Engineer: The target is the phage head completion protein from Vibrio parahaemolyticus.

Target sequence: MRKSALRHQITIKKPLGDAYSSSGEVLEWETVGKPYVDVKILTNKEQTGLDPNPYEVVQFNLPYHPAIENCGHGAVAVFRGRDYEITGIQNLGYLDKELAITARFNLHVQSYY

Starting minibinder: SMTVEEMIEELRRMVDSGAPAEAVERLKDRVVEVVSPDDPESLRALNRLSYGNMDNKIRAAAQ

Analyst: All the structures and binding effects here are predictions, and none has been measured.

Engineer: The first step edits binder helices 2 and 3, in a design with no reliable placement on the target. Does D29L+S50N+M54Q push predicted affinity up or down?

Analyst: Up, and this becomes the working design. Asn50 forms a backbone-to-backbone hydrogen bond with target Lys34 and rests against it. Gln54 meets target Ala67, and Leu29 grazes target Tyr36. Backbone pairing may help position the helix, but no single edit can take the credit.

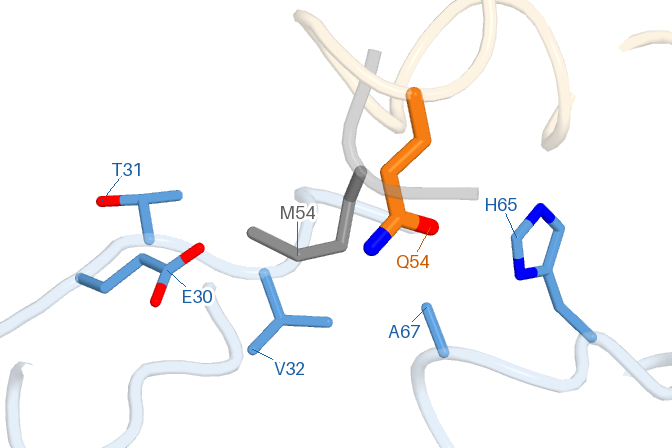
M54Q is shown near target Val32, His65 and Ala67, with the old side chain gray, the new one orange and target residues blue. These views use one predicted model apiece and draw its polar contacts as dashes; the description keeps to bonds found in a majority of the models.

Engineer: Binder Leu29 grazes target Tyr36, binder Val32 leans on the same ring, and Gln54 meets target Ala67. Should I expect L29D+V32A+Q54M to boost binding?

Analyst: No, expect a steep decline. The binder loses its defined placement. Trimming nonpolar contact with Tyr36 may contribute, though the edits can't be separated here.

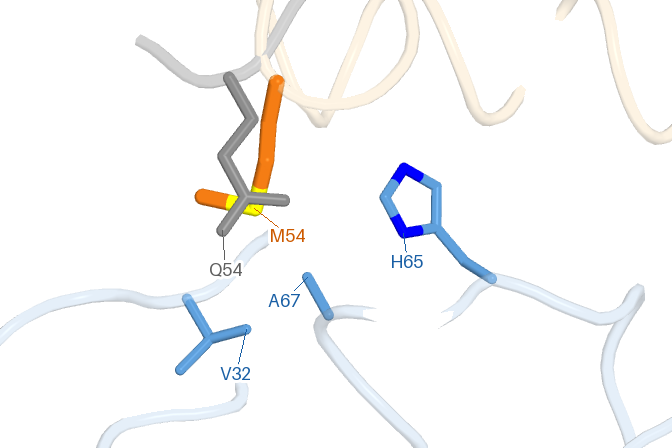
Q54M is shown with target Val32, His65 and Ala67.

Engineer: Binder Val32 leans on target Tyr36, Arg44 lies against target Pro63, and Arg48 brushes target His65. Quick sanity check on V32W+R44T+R48N: predicted gain, loss, or wash?

Analyst: A large loss, with no dependable binding arrangement. Tryptophan may be too bulky beside Tyr36, and threonine may not reach Pro63.

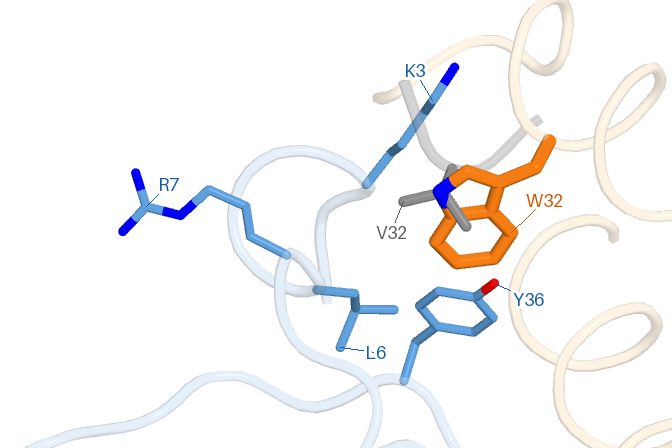
V32W is shown with target Leu6, Arg7 and Tyr36.

Engineer: Binder Lys28 grazes target Tyr36, Asn50 pairs with target Lys34, and Tyr51 sits against target Gly33, Pro35, His65 and Ile68. Consider K28R+N50H+Y51F. Does it raise, lower, or preserve predicted binding?

Analyst: It lowers it sharply, leaving the placement uncertain. Histidine's ring might fit poorly where the backbones approach, but the contacts don't identify a culprit.

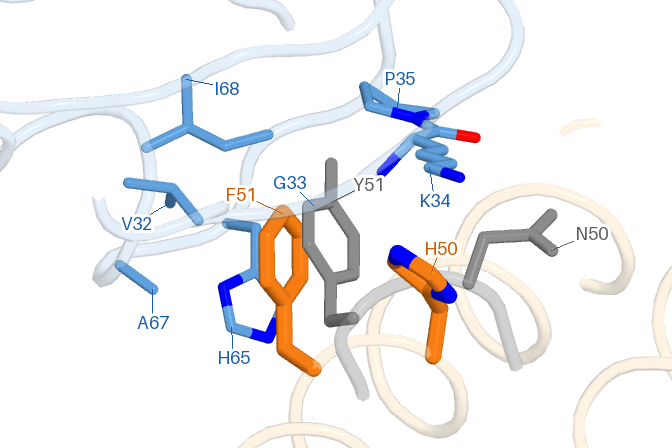
Y51F and N50H are shown with target Lys34, Pro35, His65 and Ile68.

Engineer: Binder Leu29 has only that light contact with target Tyr36. I'd welcome your opinion on whether L29D alone pushes predicted affinity up or down.

Analyst: Down, so Leu29 stays. Asp29 still grazes Tyr36, while binder Lys28 settles against that ring and Leu43 reaches target Leu6. Despite those additions, the carboxylate finds no charged partner on the target, which probably makes it costly here.

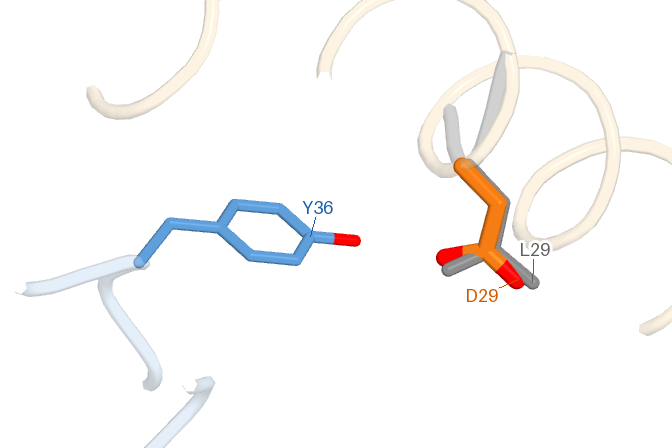
L29D is shown beside target Tyr36.

Engineer: Binder Lys28 and Leu29 both skim target Tyr36, and binder Val32 presses on it. Should I expect K28L+L29D+V32A to boost binding?

Analyst: Yes, a boost is predicted, and this is the new working design. The binder shifts, and Asp29 forms a salt bridge with target Lys34. Ala32 lightly touches target Gln9 and Tyr36, while Leu28 has no lasting target contact. Binder Val35 and Leu43 now meet Tyr36, and Pro37 reaches target Leu6. Leu43 and Arg44 leave target Pro63, and Asn47 leaves target Pro35. Since L29D alone was unfavorable, its companions probably allow a placement where the charge has a partner.

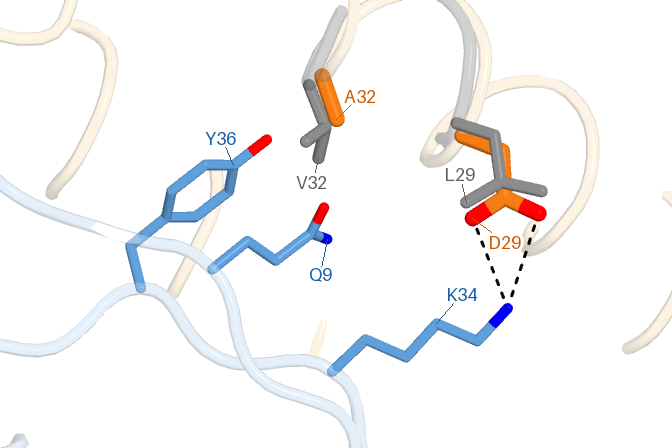
V32A and L29D are shown with target Gln9, Lys34 and Tyr36, with the old binder overlaid on the new pose.

Engineer: Three binder contacts are now light: Ala32 with target Gln9 and Tyr36, Asp38 with target Leu6, and Asn50 with target Lys34 and Tyr36. What's the prediction for A32V+D38E+N50V: gain, loss, or wash?

Analyst: A heavy loss, with no settled placement. Valine at 32 may crowd the shifted interface, and at 50 it puts a branched, nonpolar group near the target's backbone.

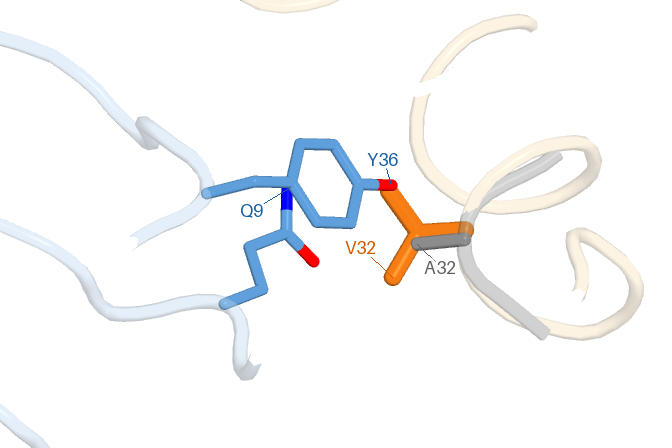
A32V is shown with target Gln9 and Tyr36, with the variant overlaid on the earlier design's pose.

Engineer: Binder Tyr51 hydrogen-bonds to the backbone of target Pro63 and nestles against Pro63, Tyr64, His65 and Ile68. Consider Y51W. Does it raise, lower, or preserve predicted binding?

Analyst: It lowers it greatly, and this edit alone is enough to unsettle the complex. The larger indole probably can't fit this site while placing its hydrogen-bond donor near the backbone.

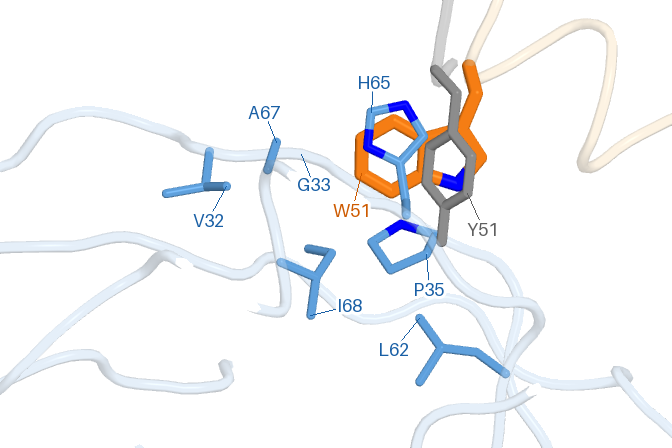
Y51W is shown with target Pro35, Leu62, His65 and Ile68.

Engineer: Binder Leu46 rests on target Tyr36, Gln54 touches target Val32 and His65, and Asp55 hydrogen-bonds to that histidine. Would L46K+Q54F+D55T push predicted affinity up or down?

Analyst: Far down, with no trustworthy placement. Lysine brings charge into a nonpolar contact, phenylalanine is rigid and bulky, and threonine may fall short of His65. Any of these could be responsible.

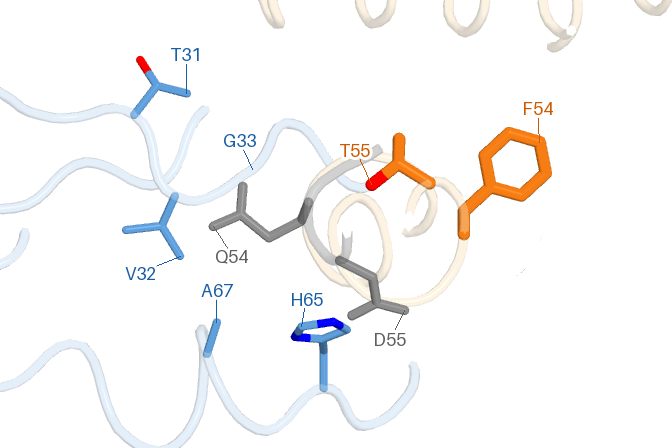
Q54F and D55T are shown with target Val32, His65 and Ala67, with the variant overlaid on the earlier design's pose.

Engineer: Binder Leu46 covers target Tyr36, Tyr51 bonds to target Pro63's backbone, and Gln54 touches target Val32 and His65. Should I expect L46I+Y51H+Q54N to boost binding?

Analyst: No, expect a marked decline and an unresolved placement. The swaps look conservative, but isoleucine branches closer to the backbone, and histidine and asparagine both lose reach. Together they may spoil the fit along helix 3.

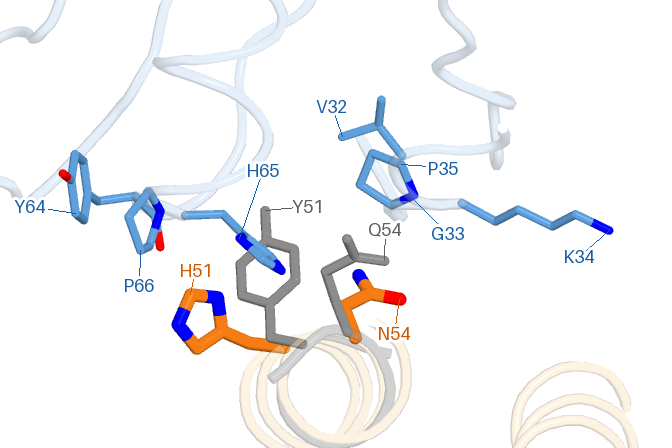
Y51H and Q54N are shown with target Val32, Pro35, Tyr64 and His65.

Engineer: Binder Asp29 has its salt bridge to target Lys34. Asn47 bonds to target Tyr36's backbone and touches Tyr36 and Pro63, while Tyr51 bonds to Pro63's backbone. Quick check on D29N+N47Q+Y51F: predicted gain, loss, or wash?

Analyst: A loss, though the binder finds a shifted placement. Asn29 hydrogen-bonds to target Tyr36, and Gln47 bonds to the backbones of Tyr36 and Pro63. Phe51 sits against target Gly33, Pro35, His65, Ala67 and Ile68. Binder Leu28 and Ala32 replace Val35 and Leu43 on Tyr36, and Leu43 replaces Pro37 on target Leu6. These contacts apparently don't repay the lost salt bridge and tyrosine hydroxyl.

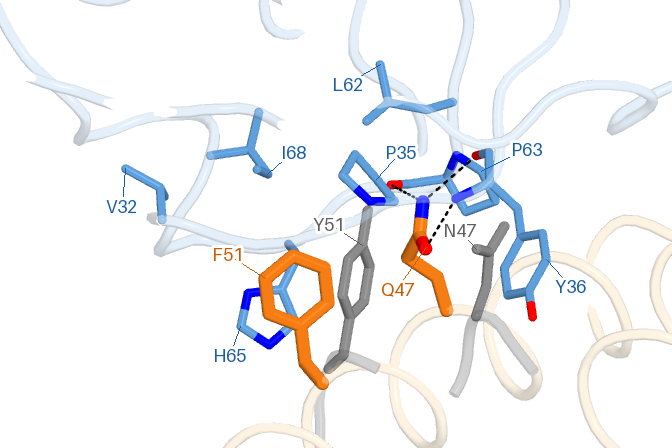
Y51F and N47Q are shown with target Pro35, Tyr36, Pro63 and His65.

Engineer: Binder Tyr51, Asp55 and Lys57 hydrogen-bond to the target at Pro63's backbone, His65 and Thr31's backbone, respectively. Consider Y51L+D55Y+K57T. What happens to predicted binding?

Analyst: It falls steeply, and no clear arrangement emerges. Leucine's side chain can't hydrogen-bond, and the other replacements change reach and charge, so several polar anchors may fail together.

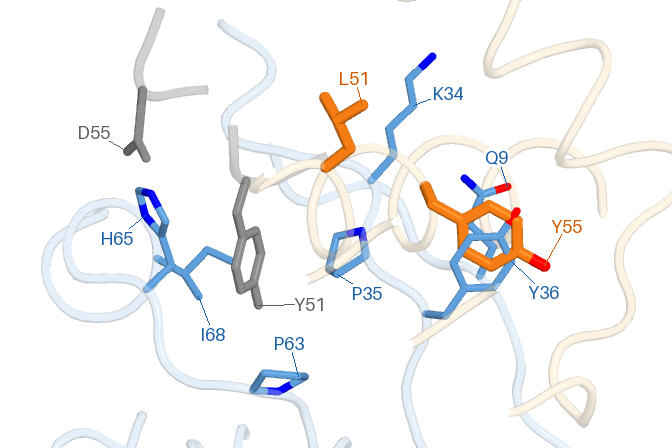
Y51L and D55Y are shown with target Pro35, Pro63, His65 and Ile68, with the variant overlaid on the earlier design's pose.

Engineer: Binder Asn47 and Tyr51 bond to the target backbone at Tyr36 and Pro63, and Asn50 skims target Lys34 and Tyr36. I'd welcome your opinion on whether N47T+N50Q+Y51L moves predicted affinity up or down.

Analyst: Well down, with the placement in doubt. Threonine at 47 and leucine at 51 probably can't maintain those backbone bonds. The effect of Gln50 can't be read from this.

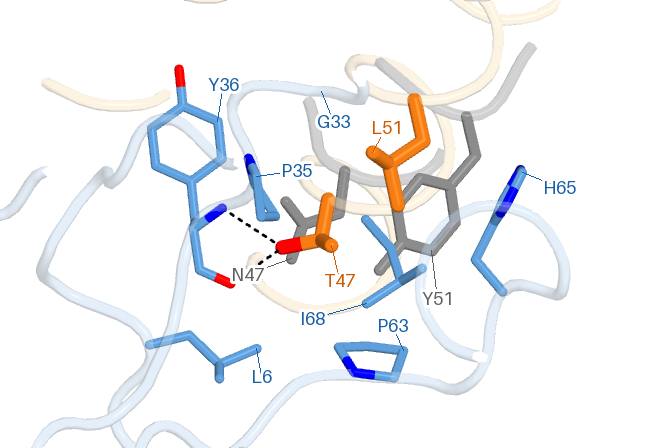
Y51L and N47T are shown with target Pro35, Tyr36, Pro63 and His65.

Engineer: Binder Asp38, in a loop, brushes target Leu6. Leu46 rests on target Tyr36, and Asp55 bonds to target His65. Should I expect D38E+L46I+D55L to boost binding?

Analyst: No, expect a large decline, without a credible placement. Leucine can't accept the hydrogen bond from His65. However, D38E and L46I each appeared in another unfavorable combination, so they remain suspects too.

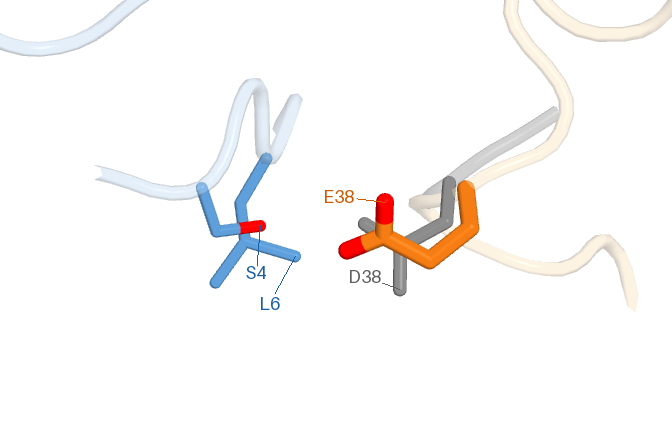
D38E is shown with target Ser4 and Leu6, with the variant overlaid on the earlier design's pose.

Engineer: Binder Gln54 lies against target Val32 and His65. Quick sanity check on Q54M alone: predicted gain, loss, or wash?

Analyst: A large gain, and it becomes the working design. Met54 keeps both contacts and adds target Gly33 and Ile68. Its flexible, nonpolar chain probably suits this largely hydrophobic patch better than an amide does. Binder Glu25 now meets target Thr31 and Lys34, and Asp29 nestles against Lys34. Binder Val35, Pro37 and Asn47 lose their packing with target Tyr36, Leu6 and Pro63, respectively.

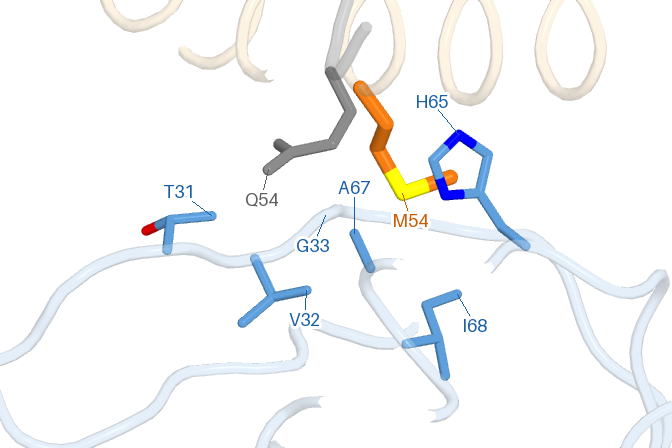
Q54M is shown with target Val32, Gly33, His65 and Ile68.

Engineer: Binder Pro37 grazes target Arg7, and Asn50 bonds to target Lys34's backbone. Tyr51 bonds to target Pro63's backbone and touches Pro35, Pro63 and His65. Consider P37D+N50Q+Y51Q. Does it raise, lower, or preserve predicted binding?

Analyst: It roughly preserves it, so the working design stays. Asp37 rests against Arg7, and Gln50 keeps the Lys34 bond. Gln51 touches His65 and bonds to target Tyr64's backbone, suggesting that another hydrogen-bonding side chain can stand in for tyrosine in this setting. Binder Val35 and Asn47 regain their packing, while Glu25 and Asp29 lose what they had just gained.

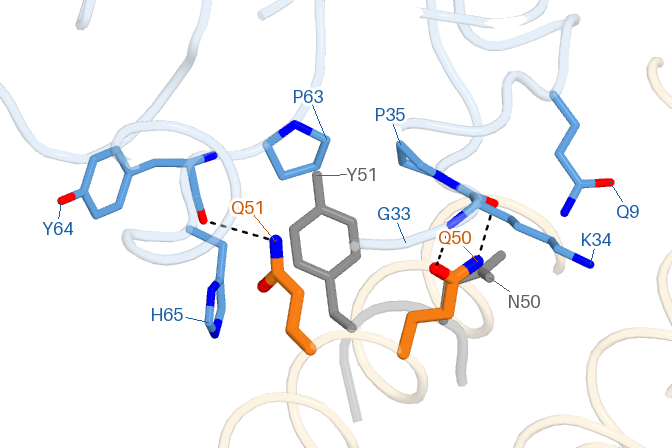
Y51Q and N50Q are shown with target Lys34, Pro63, Tyr64 and His65.

Engineer: Which design comes out best overall?

Analyst: The one from the Q54M step, with a confidently modelled interface and far better predicted binding than the start.

Final sequence: SMTVEEMIEELRRMVDSGAPAEAVERLLDRVAEVVSPDDPESLRALNRLNYGNMDNKIRAAAQ

Positions 29 and 54 have returned to their original residues, leaving K28L+V32A+S50N. It differs from the poorly performing second-step variant only by K28L, so that edit matters greatly in this setting, although Leu28 has no steady target contact. Removing a positive charge near binder Asp29 might help it pair with target Lys34, but the contacts don't establish that.

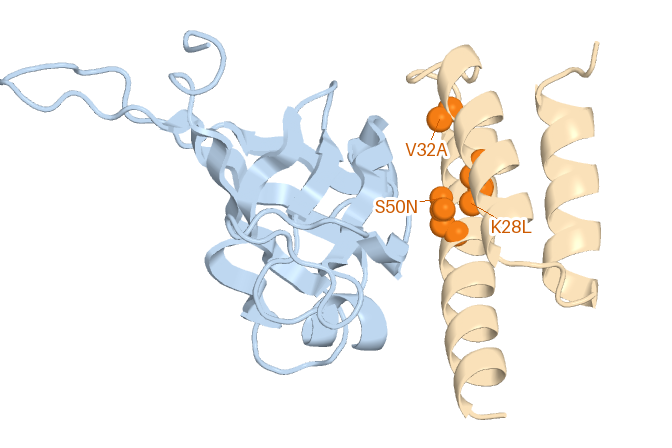
The final complex is shown with the target pale blue, the binder pale orange and side chains that differ from the start as orange spheres.

Engineer: What does this target want from a binder?

Analyst: The predictions favor a helix lying across target Thr31 to Tyr36 and Pro63 to Ile68. The clearest preference is flexible, nonpolar methionine at binder position 54, against target Val32, Gly33, His65 and Ile68. Binder Leu43 and Leu46 cover target Tyr36.

Polar groups appear to hold that helix in place. Binder Asn47, Asn50, Tyr51 and Lys57 bond to the target backbone, and Asp55 bonds to target His65. Glutamines at 50 and 51 are tolerated together alongside Asp37. On helix 2, the predictions favor leucine at 28, a small alanine at 32, and Glu25 and Asp29 beside target Lys34.

They argue against tryptophan at 51 and an unpaired charge at 29. Bulk at 32, replacing Leu46, and removing the hydrogen bonds at 47, 51 or 55 also look risky, though that evidence comes mostly from combined edits.